Student: The target is a DUF2019 domain-containing protein from Bacillota: MNKDMIELIEEFIENAIIHGKATYDGDYKRGNKAGDKLFEICQMMKENIGLAQNMLDILLCNDEPNVKIWACSIALDMGYKVIEVEKMLRKLSEMPEIGILGFDAKMILETMDKL

The starting nanobody, numbered sequentially, is: QVQLVESGGGPVEAGGSLRLSCAASGRTFSILAMAWFRQAPGKEREFLSVLSWKSGSTSIADSVKGRFTMSRDPAKITVYLQMNGLKPEDTAVYYCAASSERGLGFFRFERPDADWGQGTQVTVSS

Tutor: All structures and binding effects here are inferred by computation, not measured.

Student: What does V50F do in the binder's CDR2?

Tutor: This mutant is expected to be a weaker binder than the start. Valine rests against target F103, and phenylalanine reaches M107 as well, so the contacts don't explain the loss.

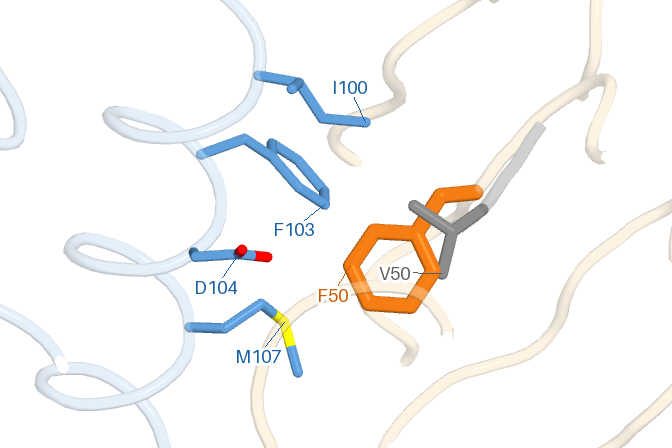
V50F beside target F103 and M107, with the old side chain gray, the new one orange and target residues blue. These views use one predicted model apiece and draw its polar contacts as dashes; the description keeps to bonds found in a majority of the models.

Student: And S52P, in the same loop?

Tutor: A weaker binder is expected. Serine touches target F103 and M107 and hydrogen-bonds to target E110. Proline lacks the hydroxyl and restricts the backbone, which may matter, but the mutant cannot be placed reliably.

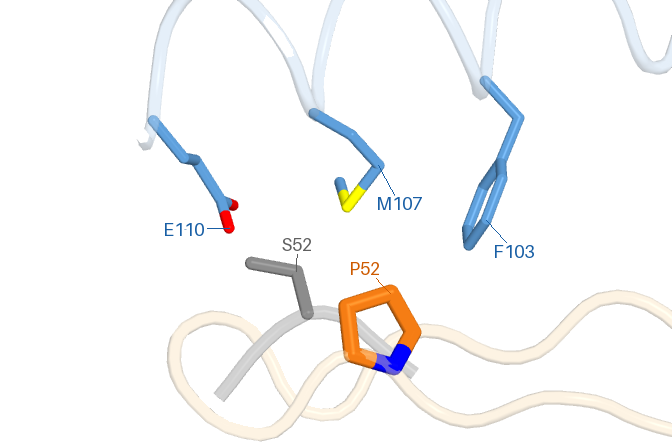
S52P with target F103, M107 and E110.

Student: What about G105Y in CDR3?

Tutor: Predicted binding is about the same, so the start remains the running best. Glycine's backbone hydrogen bond to target D104 gives way to a glancing contact, and binder F107 leaves target G35, D36 and F39, at no evident cost.

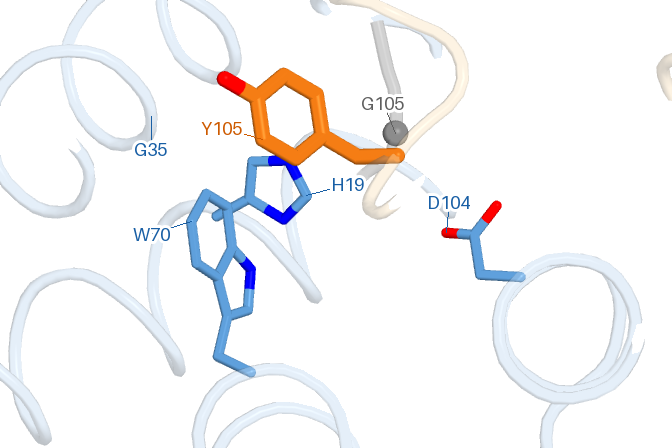
G105Y near target H19, W70 and D104.

Student: Suppose K54N and S55H in CDR2 come with R102L in CDR3.

Tutor: That is expected to be a weaker binder. Originally, binder K54 and R102 form salt bridges with target D113 and D77, while binder S55 hydrogen-bonds to target E110. Removing partners for these acids plausibly hurts, but the new pose is uncertain and no edit can be singled out.

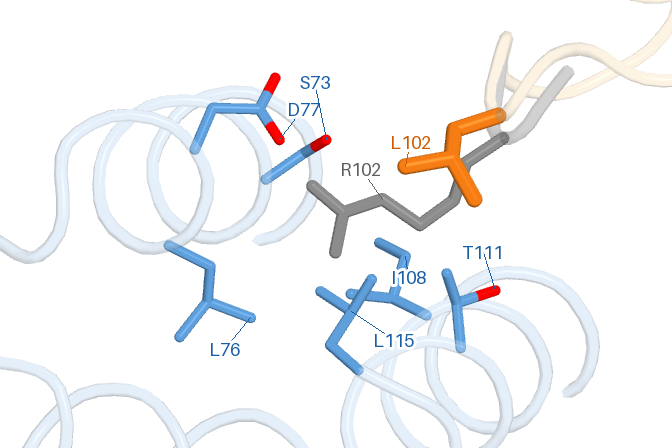
R102L with target D77, T111 and L115.

Student: How do S52K and T58M fare together in CDR2?

Tutor: This mutant is expected to be a far weaker binder, with no dependable pose. Binder T58 only grazes target F103, whereas S52 sits against target F103, M107 and E110. A long lysine may not fit there, though methionine could contribute too.

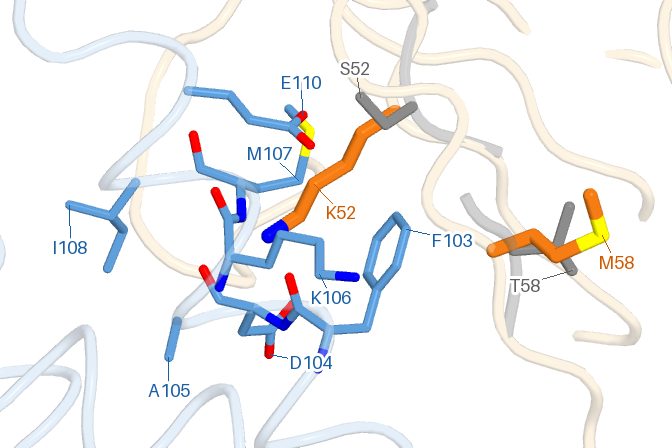
S52K and T58M laid onto the earlier pose, near target F103, M107 and E110.

Student: And S52I alone?

Tutor: It is expected to bind about as well as the start and isn't kept. Isoleucine gives up serine's hydrogen bond but lies against target F103, K106, M107 and E110. That packing may offset the loss, along with binder F47's lost contact with target I100.

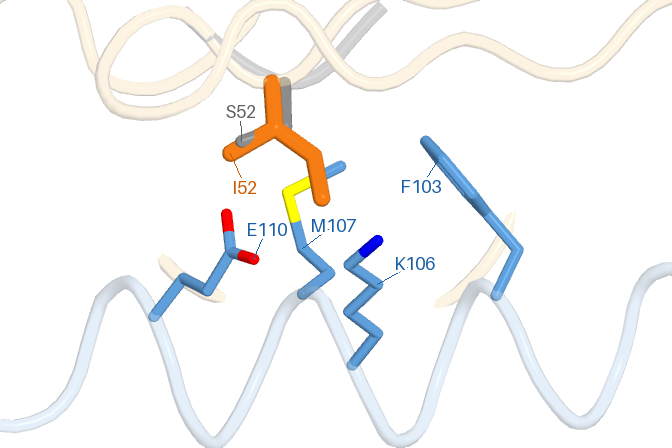
S52I among target F103, K106, M107 and E110.

Student: What happens with S57L, further along CDR2?

Tutor: Expected binding hardly changes, so serine stays. Leucine turns light touches on target F103 and K106 into packing, but binder S52 loses target M107 and framework E44 loses target K29, perhaps an even trade.

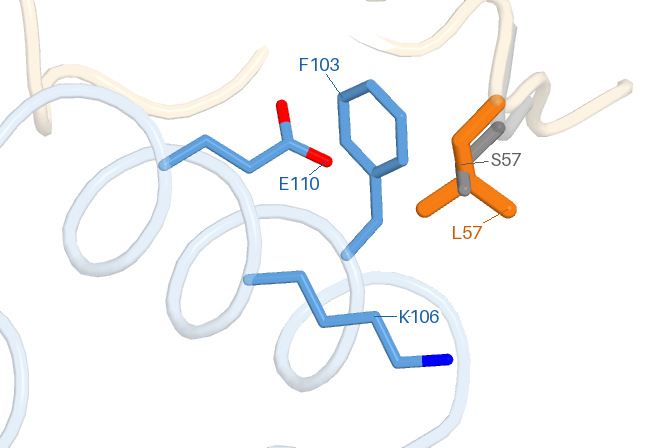
S57L with target F103, K106 and E110.

Student: What about L51I in CDR2 with R108E and E110K in CDR3?

Tutor: Neither a stronger nor a weaker binder is expected, and the start stands. Position 51 skims target F103 either way. Binder 108 loses its salt bridge to target D104, while binder 110 swaps a hydrogen bond to target N32 for a salt bridge with D36. The charge reversals may compensate for each other.

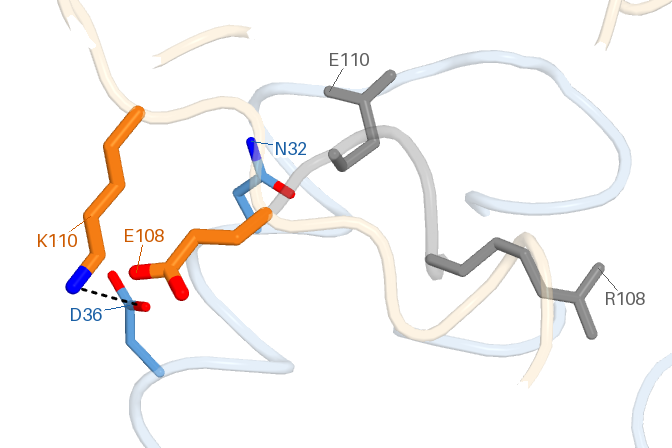
E110K and R108E near target N32 and D36, with the old binder laid onto the new pose.

Student: And L104F with F109Y, both in CDR3?

Tutor: This mutant is expected to be a stronger binder and becomes the running best. The pose shifts: where leucine touches target I69, W70 and I108, phenylalanine meets F39, C42, K46 and W70. Binder 109, previously without a steady partner, now lies against target H19, G35 and W70, while binder F107 leaves target G35, D36 and F39. Aromatic rings seem to suit the surface around target W70, though neither edit is isolated.

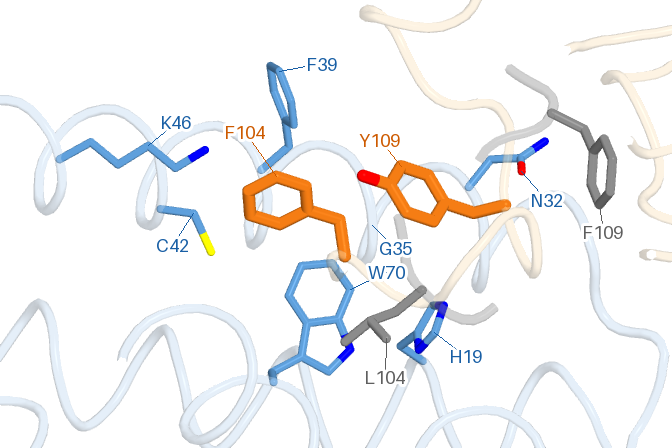
L104F and F109Y with target H19, G35, F39, C42 and W70.

Student: On that design, what do the CDR3 edits R102M, R108L and D113V do?

Tutor: They are expected to make a weaker binder. The arginines' salt bridges to target D77 and D104 disappear, as does binder D113's contact with target F39. In a shifted pose, binder L108 gains target I69 and W70, but the added nonpolar contact apparently cannot cover the losses.

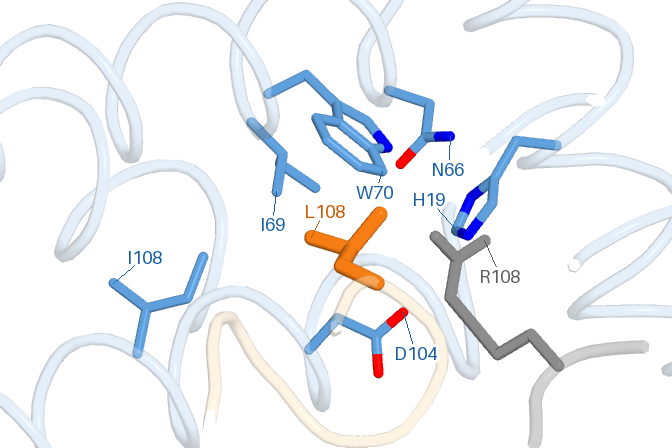
R108L near target H19, I69, W70 and D104, with the old binder laid onto the new pose.

Student: How about E110Q in the binder's CDR3?

Tutor: A stronger binder is expected, and the edit joins the running best. A backbone hydrogen bond to target N32 becomes simple packing, and some CDR2 contacts vanish, so contacts don't account for the gain. Removing a negative charge near target D36 is one possible reason.

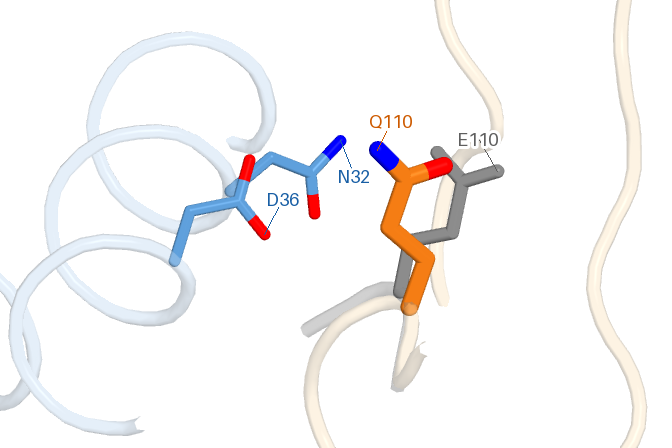
E110Q beside target N32 and D36.

Student: What follows from F29S in CDR1 with R102G in CDR3?

Tutor: The pair is expected to give a weaker binder. Position 29 loses its backbone hydrogen bond to target K114. Glycine gives up arginine's salt bridge to target D77 and its hold on L76 and T111, and binder F104 leaves target W70. Either edit could be responsible.

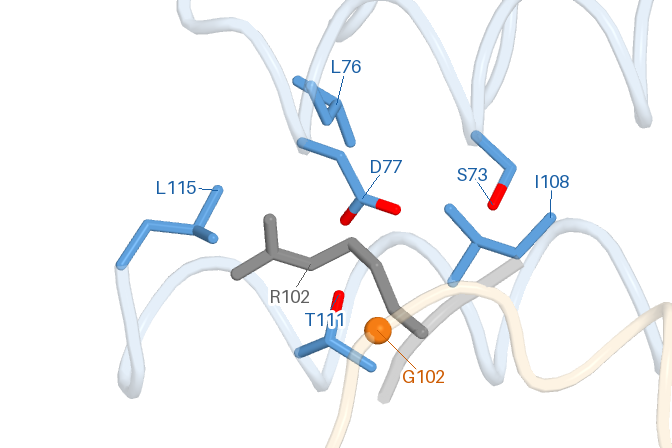
R102G with target L76, D77 and T111.

Student: And S55N in CDR2 with G105R and F106T in CDR3?

Tutor: This is expected to be a stronger binder, so all three carry forward. Asparagine preserves the hydrogen bond to target E110. Where glycine only brushes the target, R105 lies along target L76 and I108 and hydrogen-bonds to T111 and, through its backbone, S73. Binder 106 moves from target M107 to W70. Arginine's long stem and polar tip seem suited to this mixed surface, but the credit belongs to the set.

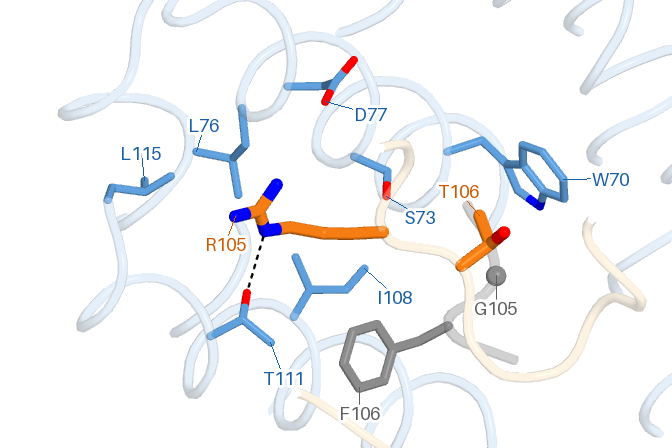
G105R and F106T near target W70, S73, L76, I108 and T111, with the old binder laid onto the new pose.

Student: What if F29S is now paired with N55S?

Tutor: A far weaker binder than the running best is expected. Serine at 55 still hydrogen-bonds to target E110, whereas position 29 loses target K114. Both mutants containing F29S suffer, so the ring may support CDR1's shape, but that edit never appears alone.

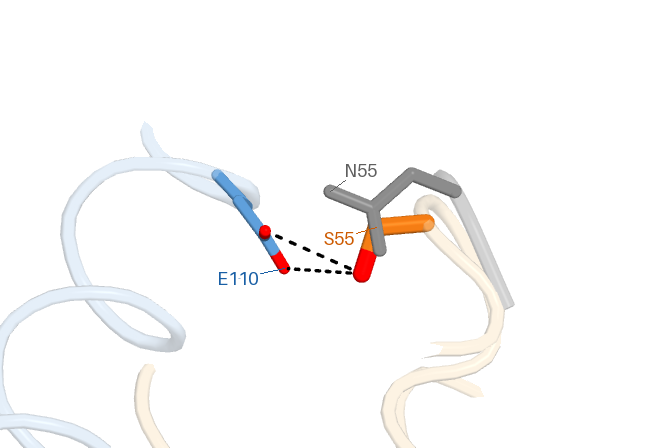
N55S beside target E110.

Student: What does T106A do by itself in CDR3?

Tutor: It is expected to be a much weaker binder. Threonine sits against target W70, while alanine finds no lasting partner. The pose shifts, separating binder R45 from target N32 and binder P112 from target F39. Threonine's branched side chain probably helps seat the loop.

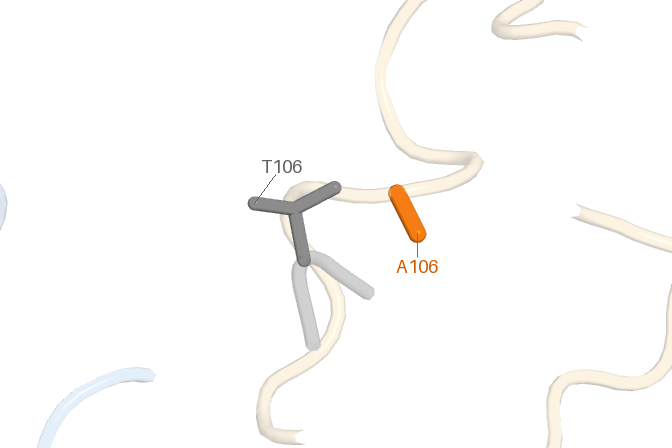
T106A with the old binder laid onto the new pose and no target residue close enough to draw.

Student: How about N55K in CDR2 with E101W in CDR3?

Tutor: Expect a far weaker binder, with no trustworthy pose. Binder N55 hydrogen-bonds to target E110, while binder E101 has no stable contact. Lysine might disrupt that bond, or bulky tryptophan might disturb CDR3.

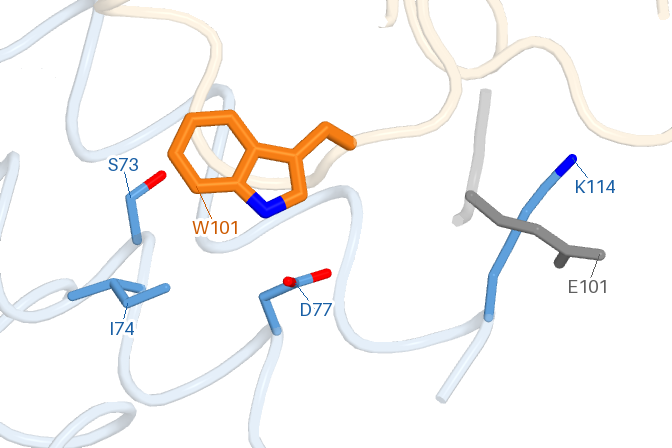
E101W laid onto the earlier pose, near target S73, I74, D77 and K114.

Student: And V50M, L51V and S57A, all in CDR2?

Tutor: Together they are expected to yield a far weaker binder. The original residues only skim target F103 or M107. Methionine packs against F103, valine loses touch, alanine changes little, and binder K54 stops packing against target E110. These modest changes don't explain so large a drop.

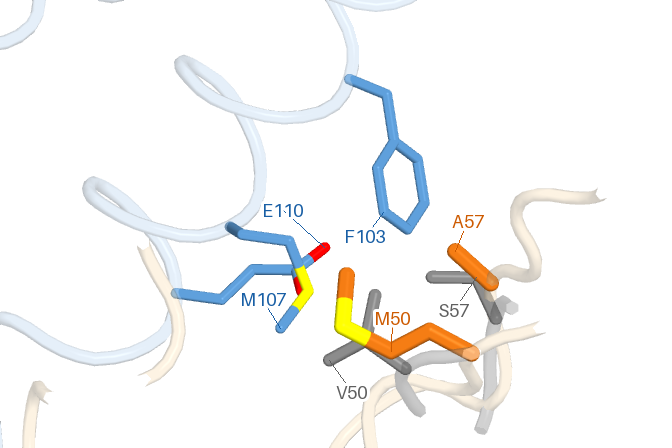
V50M and S57A with target F103, M107 and E110.

Student: What about R105L with D113S in CDR3?

Tutor: This mutant is expected to be a far weaker binder. In a shifted pose, leucine touches target I69, W70, D104 and I108 but lacks arginine's hydrogen bonds to S73 and T111. Binder 113 loses target F39, and binder Y109 loses target W70. Nonpolar packing may be a poor substitute here, though the edits cannot be separated.

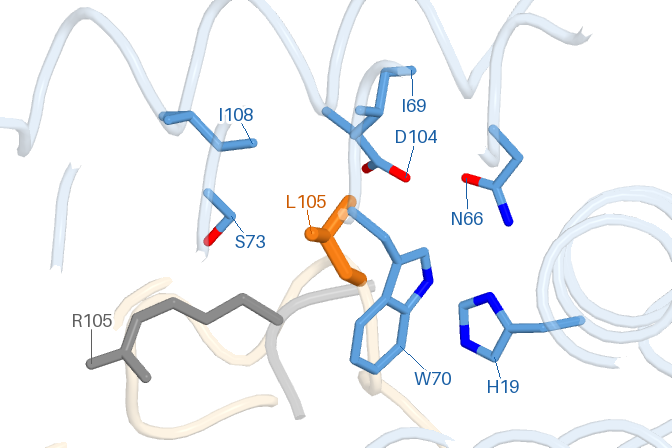
R105L near target I69, W70, S73, D104 and I108, with the old binder laid onto the new pose.

Student: Which design is best overall?

Tutor: The one carrying S55N, L104F, G105R, F106T, F109Y and E110Q, which is expected to be a far stronger binder than the start: QVQLVESGGGPVEAGGSLRLSCAASGRTFSILAMAWFRQAPGKEREFLSVLSWKNGSTSIADSVKGRFTMSRDPAKITVYLQMNGLKPEDTAVYYCAASSERGFRTFRYQRPDADWGQGTQVTVSS

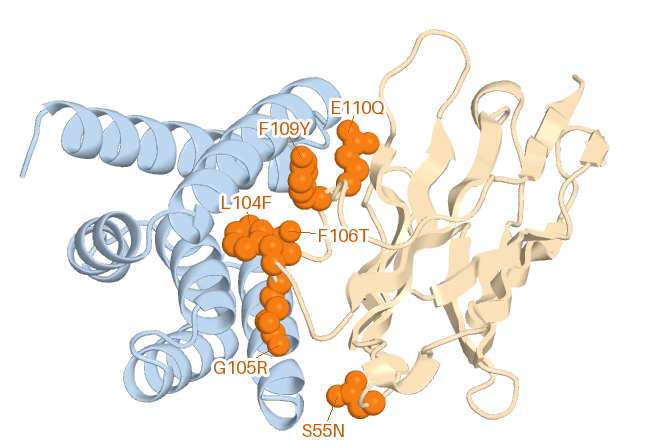
The final complex, with the target pale blue, the binder pale orange and changed side chains as orange spheres.

Student: What does this target want from a binder?

Tutor: The predictions favor a CDR3 gathered around target W70, with aromatics at binder 104 and 109 and threonine at 106, whose value a single edit supports. They also favor arginine at 105, combining packing with hydrogen bonds, and glutamine over glutamate at binder 110. Binder R108 pairs with target D104, although an early mutant tolerates its loss.

In CDR2, the modelled interface uses compact polar residues at 52 and 55 to bond with target E110, and lysine at 54 to pair with target D113. The predictions disfavor phenylalanine at binder 50, proline at 52 and alanine at 106. Less certainly, because those edits come in groups, they argue against replacing binder F29, R102, R105 or D113.